Researcher: A phenylalanine sits on a short helix of the target, among glutamates and near a leucine-rich loop. The target is GTP cyclohydrolase from Thermoactinomycetaceae, possibly just one domain of it: MFLAILHYLLTAEEVAKHRQAHRDYLDTCYRKKQLIASGPMVPPTGGLILFRVKKREEVEQIIEQDPFFKNGVAEYQVMEFDAVKSDPEFRAMFLDE

The starting design is an 85-residue minibinder: MSKEEAKELFKNLLKRFSNPEYKPSGRLAKRQFENRKKALDFAMKQLRKEGYKLSPEEVKEIERILKQEEKKLEEEEKKRKKKKR

How does it sit on this site?

Modeller: The structures and the effects on binding all come from computation, with nothing measured. The binder's second helix crosses that phenylalanine, target F69, while its first helix lies along the target's H7 to T11. Each mutant is compared with the working design, the best one so far.

Researcher: What does A39->E do in the binder's second helix?

Modeller: It is expected to reduce affinity sharply. Binder A39 rests against target L9, and with glutamate there the complex has no reliable placement. A larger, charged side chain probably cannot fit against this leucine.

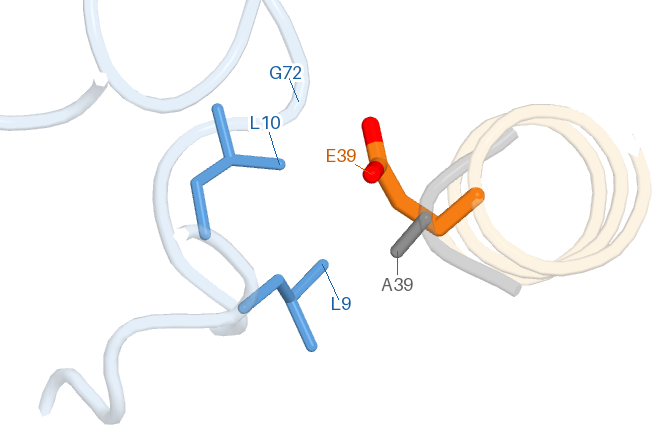
A39->E near target L9, L10 and G72, with the old side chain gray, the new one orange and target residues blue. Here and below, any dashes link polar atoms that lie close in one sampled model; the text goes by what most predictions agree on, which may be fewer bonds.

Researcher: And F17->Y, in the first helix?

Modeller: The predicted effect is strongly negative. Binder F17 also leans on target L9, whereas tyrosine loses that contact and only grazes target E75. The added hydroxyl may be unwelcome in this nonpolar spot.

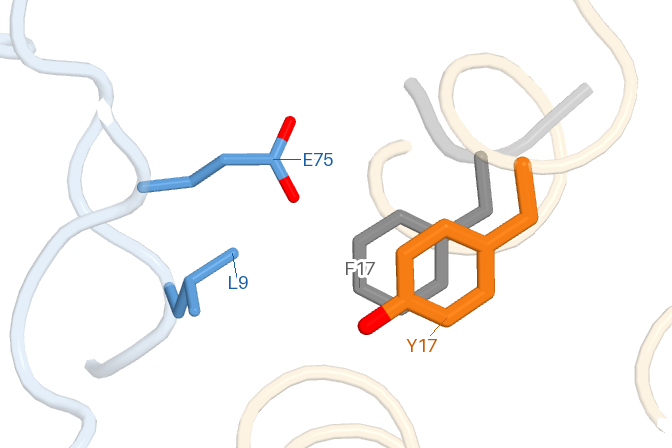
F17->Y with target L9 and E75.

Researcher: What about F17->T?

Modeller: The modelled interaction gets weaker, though less so than with tyrosine. Threonine makes no lasting target contact, probably being too short to reach target L9. Binder R16 also trades its hydrogen bond to target H7 for one to the backbone of target Y8.

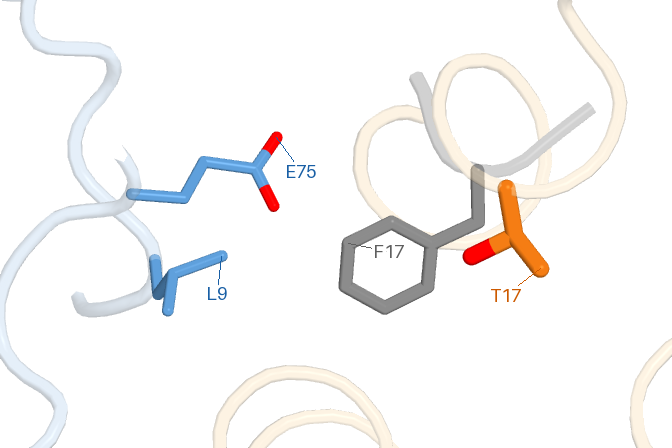
F17->T with target L9 and E75.

Researcher: How does V59->L fare, in the third helix?

Modeller: It is expected to enhance affinity, and this mutant becomes the working design. Neither side chain keeps contact with the target, so the interface does not explain the gain. Leucine generally suits a helix better than valine, which might steady the binder.

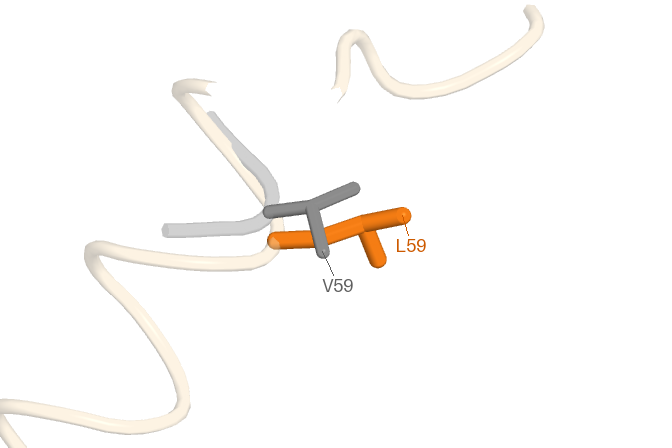
V59->L, with no target residue close enough to draw.

Researcher: What happens with Y22->N, in the loop between the first two helices?

Modeller: Predicted affinity is essentially unchanged, so tyrosine stays. In the working design it only brushes target Y76, and asparagine brushes target E75 and Q77. One marginal contact seems as good as another.

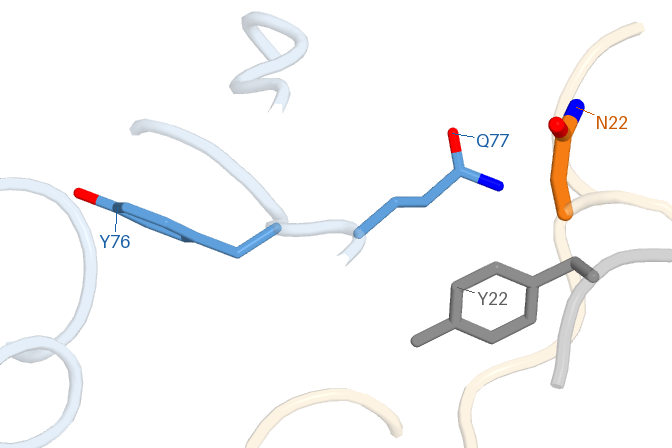
Y22->N with target Y76 and Q77.

Researcher: Suppose L13->T and R36->G come together.

Modeller: The modelled interaction gets much weaker, and no dependable complex emerges. Binder L13 covered target L9, and binder R36 formed a salt bridge with target E75. The pair removes nonpolar surface and a positive charge, and glycine may loosen the second helix, but neither substitution can be singled out.

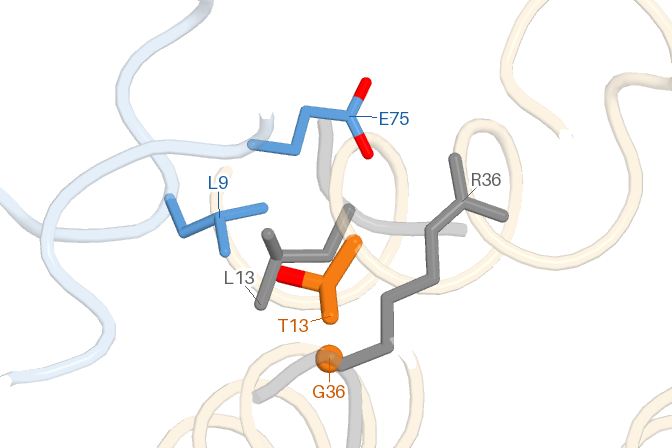
L13->T and R36->G with target L9 and E75.

Researcher: And S25->V with G26->Y, in the loop?

Modeller: The predicted effect is large and negative. Binder S25 lightly touched target R56, E60 and V78, and binder G26 skimmed target E60. The mutant has no convincing docked position. Added bulk or lost glycine flexibility could distort the loop, and either substitution might be responsible.

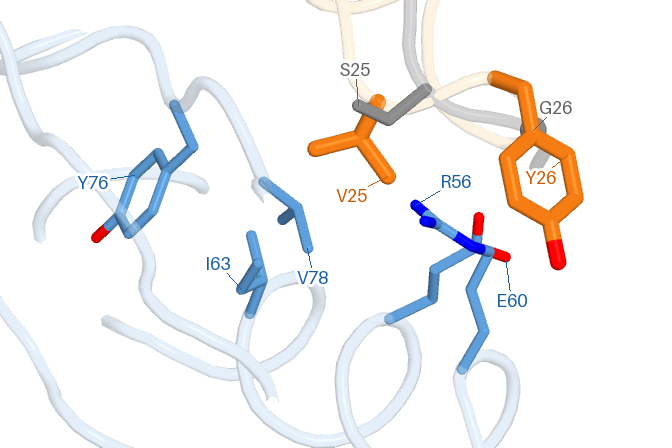
S25->V and G26->Y with target R56, E60, I63, Y76 and V78.

Researcher: What about N12->K with S25->Q?

Modeller: Together they are expected to enhance affinity, and both enter the working design. Binder N12 had no stable target contact, while lysine hydrogen-bonds to the backbone of target Y8. Glutamine goes beyond serine's light touch, lying against target Q77 and V78 and hydrogen-bonding to the V78 backbone. Binder R16 loses some packing against target E75. Both longer side chains find backbone partners, so the credit cannot be divided.

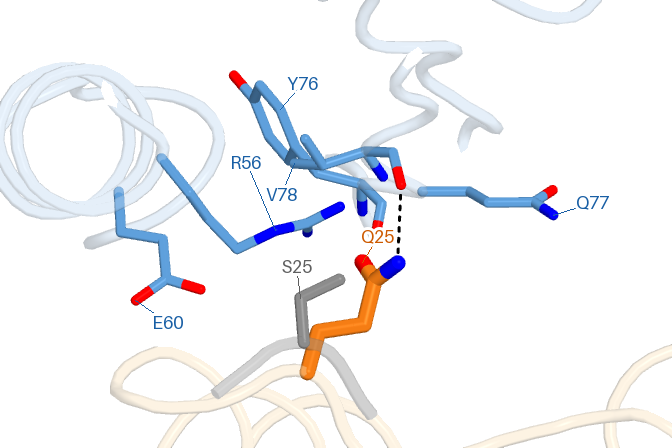
S25->Q with target R56, E60, Y76, Q77 and V78.

Researcher: Does K30->R matter, in the second helix?

Modeller: The predicted effect is neutral, and lysine is kept. Both residues are positively charged, and neither engages the target consistently.

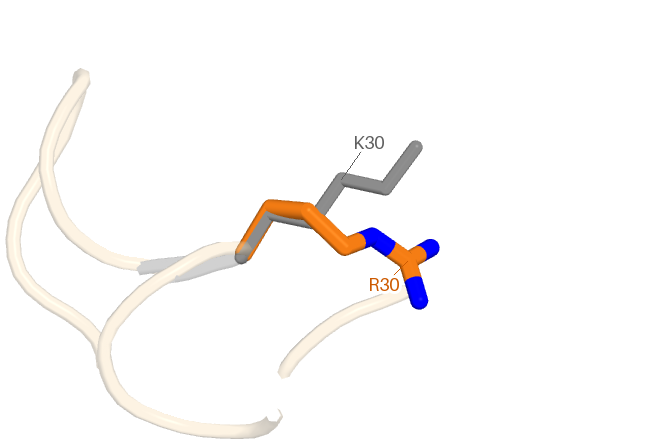
K30->R, with no target residue near enough to show.

Researcher: And N35->V, further along that helix?

Modeller: The modelled interaction gets far weaker. Binder N35 hydrogen-bonds to the backbone of target F69 and sits against target G72. Valine touches both, but its side chain cannot form that bond. Binder R16 and Q25 also lose their hydrogen bonds to target H7 and V78. New contacts, including a salt bridge from binder R31 to target E64, apparently do not compensate.

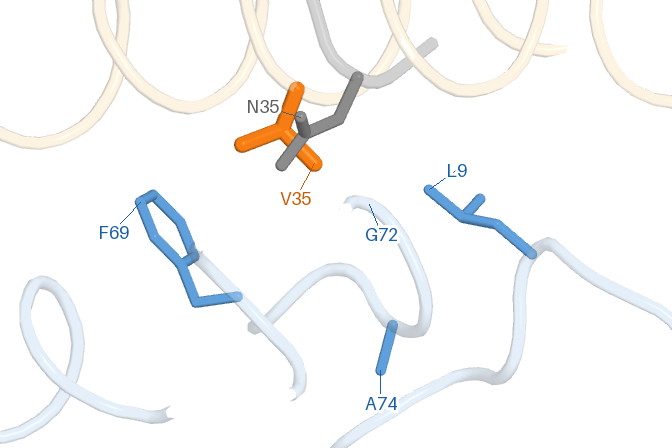
N35->V with target L9, F69, G72 and A74.

Researcher: What does Q25->Y do?

Modeller: It is expected to reduce affinity greatly. Tyrosine lies against target R56, E60 and V78, but gives up glutamine's contact with target Q77 and its bond to the V78 backbone. That suggests a slender polar side chain suits this strand better than a bulky ring.

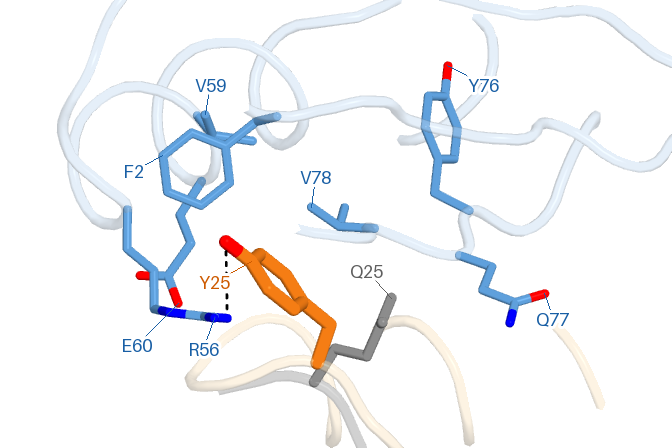
Q25->Y with target R56, E60, Y76, Q77 and V78.

Researcher: How about Q32->P, in the second helix?

Modeller: The predicted effect is heavily negative. Binder Q32 nestles against target F69 and E75 and hydrogen-bonds to the backbone of target Y76, which proline scarcely reaches. Proline also tends to disrupt helices, which may explain why binder R16, F17 and Q25 lose contacts too.

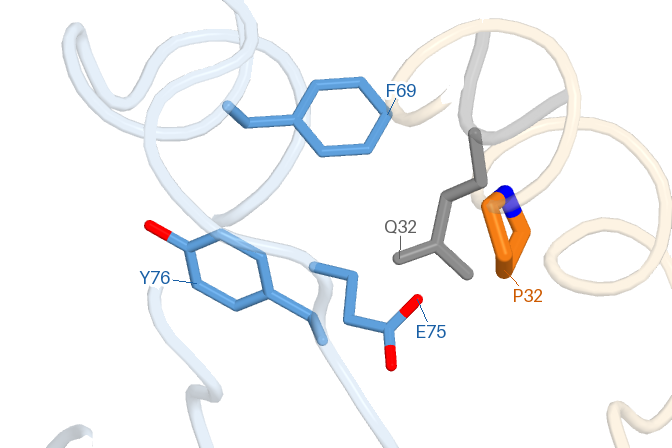
Q32->P with target F69, E75 and Y76.

Researcher: And Q25->L combined with N35->Y?

Modeller: The modelled interaction gets much weaker. Leucine meets target I63, Y76 and V78 but lacks glutamine's bond to the V78 backbone. Tyrosine stays beside target G72 and bonds to the backbone of target K70 instead of F69. The first helix also loses contacts with target H7, L9 and L10. The binder may be shifting, though the blame cannot be assigned to one substitution.

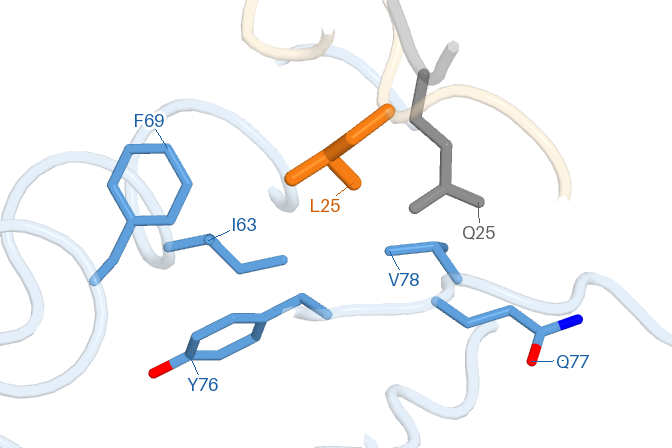
Q25->L with target I63, F69, Y76, Q77 and V78.

Researcher: What about L9->Y, in the binder's first helix?

Modeller: The predicted effect is positive, and the working design takes it on. In the preceding design, binder L9 touches target L10. Tyrosine spreads across target L9, L10 and T11 and hydrogen-bonds to the target L9 backbone. Binder F42 gains contact with target L10, while binder K12 loses its bond to target Y8. A ring with a polar tip seems well matched to a loop offering both leucines and exposed backbone.

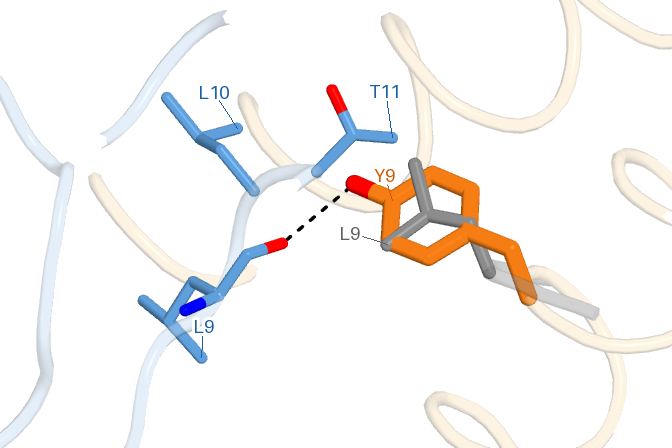
Binder L9->Y with target L9, L10 and T11.

Researcher: And Y9->E at the same position?

Modeller: That is expected to reduce affinity, so tyrosine remains. Glutamate keeps only the contact with target T11, losing the leucines and the backbone bond, and binder F42 comes away from target L10. A charged group is probably a poor cover for this greasy patch.

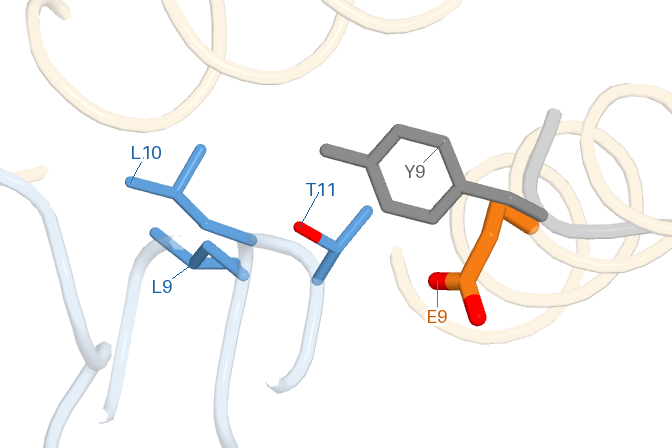
Y9->E with target L9, L10 and T11.

Researcher: What happens with L28->N and R31->S, early in the second helix?

Modeller: Predicted affinity falls steeply, and the binder's placement becomes uncertain. Binder L28 nestled among target E60, I63, E64 and F69, and binder R31 lay against F69. Smaller polar residues would probably leave that phenylalanine poorly covered, although their separate effects are unknown.

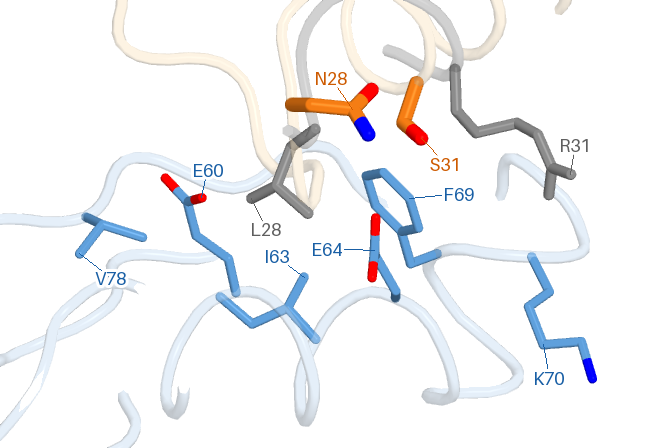
L28->N and R31->S, laid onto the earlier design's pose, with target E60, I63, E64, F69 and K70.

Researcher: And F17->L with F42->L?

Modeller: The modelled interaction stays about the same, so both phenylalanines are kept. Binder F17 pressed against target L9 and binder F42 against target L10 and E14, whereas the leucines make only glancing contacts. Binder R31, Q32 and R36 gain packing, which may offset this. Given the tyrosine and threonine results, nonpolar character may matter more at binder position 17 than the ring itself.

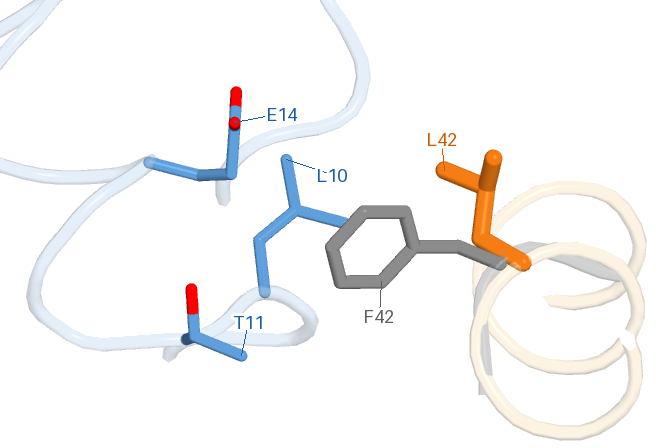
F42->L with target L10, T11 and E14.

Researcher: What about G26->M with N35->Y?

Modeller: The predicted effect is strongly negative. Methionine skims target R56 and E60, adding little to glycine's light contact. Tyrosine keeps asparagine's contacts and adds a bond to the target K70 backbone, so that bonding alone is evidently not enough. Binder R27 loses its backbone hydrogen bond to target E60, and binder F42 leaves target L10 and E14. Either substitution could be displacing the helix.

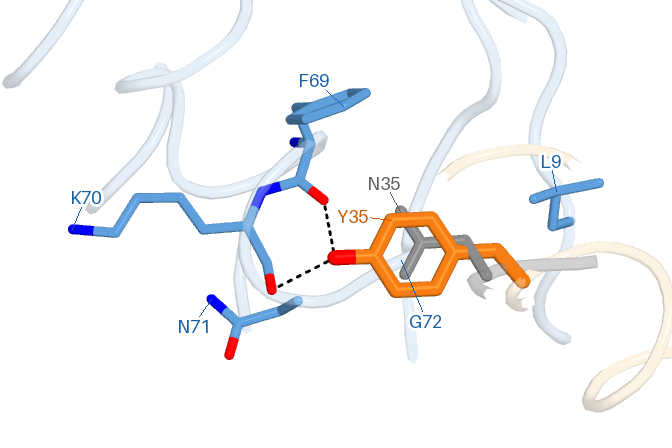
N35->Y with target L9, F69, K70, N71 and G72.

Researcher: Which design comes out best overall?

Modeller: The one carrying L9->Y, N12->K, S25->Q and V59->L. Its predicted interface is confident, and it is expected to bind far more strongly than the starting design: MSKEEAKEYFKKLLKRFSNPEYKPQGRLAKRQFENRKKALDFAMKQLRKEGYKLSPEELKEIERILKQEEKKLEEEEKKRKKKKR

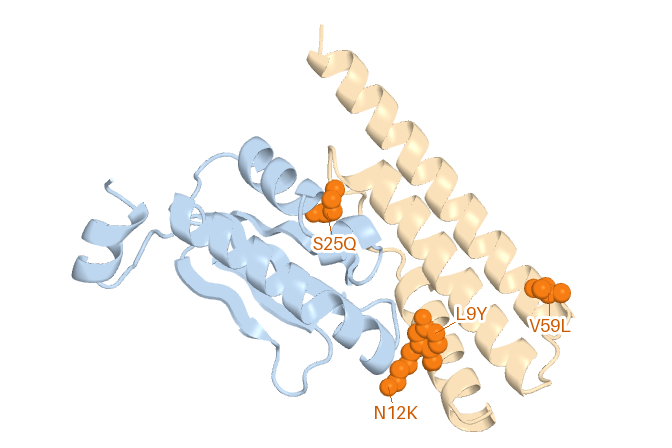
The final complex, with the target pale blue, the binder pale orange and side chains that differ from the start as orange spheres.

Researcher: So what does this target want from a binder?

Modeller: The predictions favor nonpolar cover for two patches. Around target L9 and L10, that means tyrosine at binder position 9, hydrophobic residues at 13, 17 and 42, and a small alanine at 39. Around target I63 and F69, it means binder L28, with R31 alongside.

They also favor side-chain amides that reach the target's backbone: binder Q25 to V78, Q32 to Y76 and N35 to F69. Binder arginines complement the acidic surface, with R16 and R36 paired to target E75 and R27 to target E64, though none is changed on its own.

They disfavor glutamate at binder positions 9 and 39, hydroxyl-bearing residues at 17, proline at 32, and nonpolar or aromatic replacements for Q25 and N35. Enlarging binder G26 also looks risky, but that evidence comes only from paired substitutions.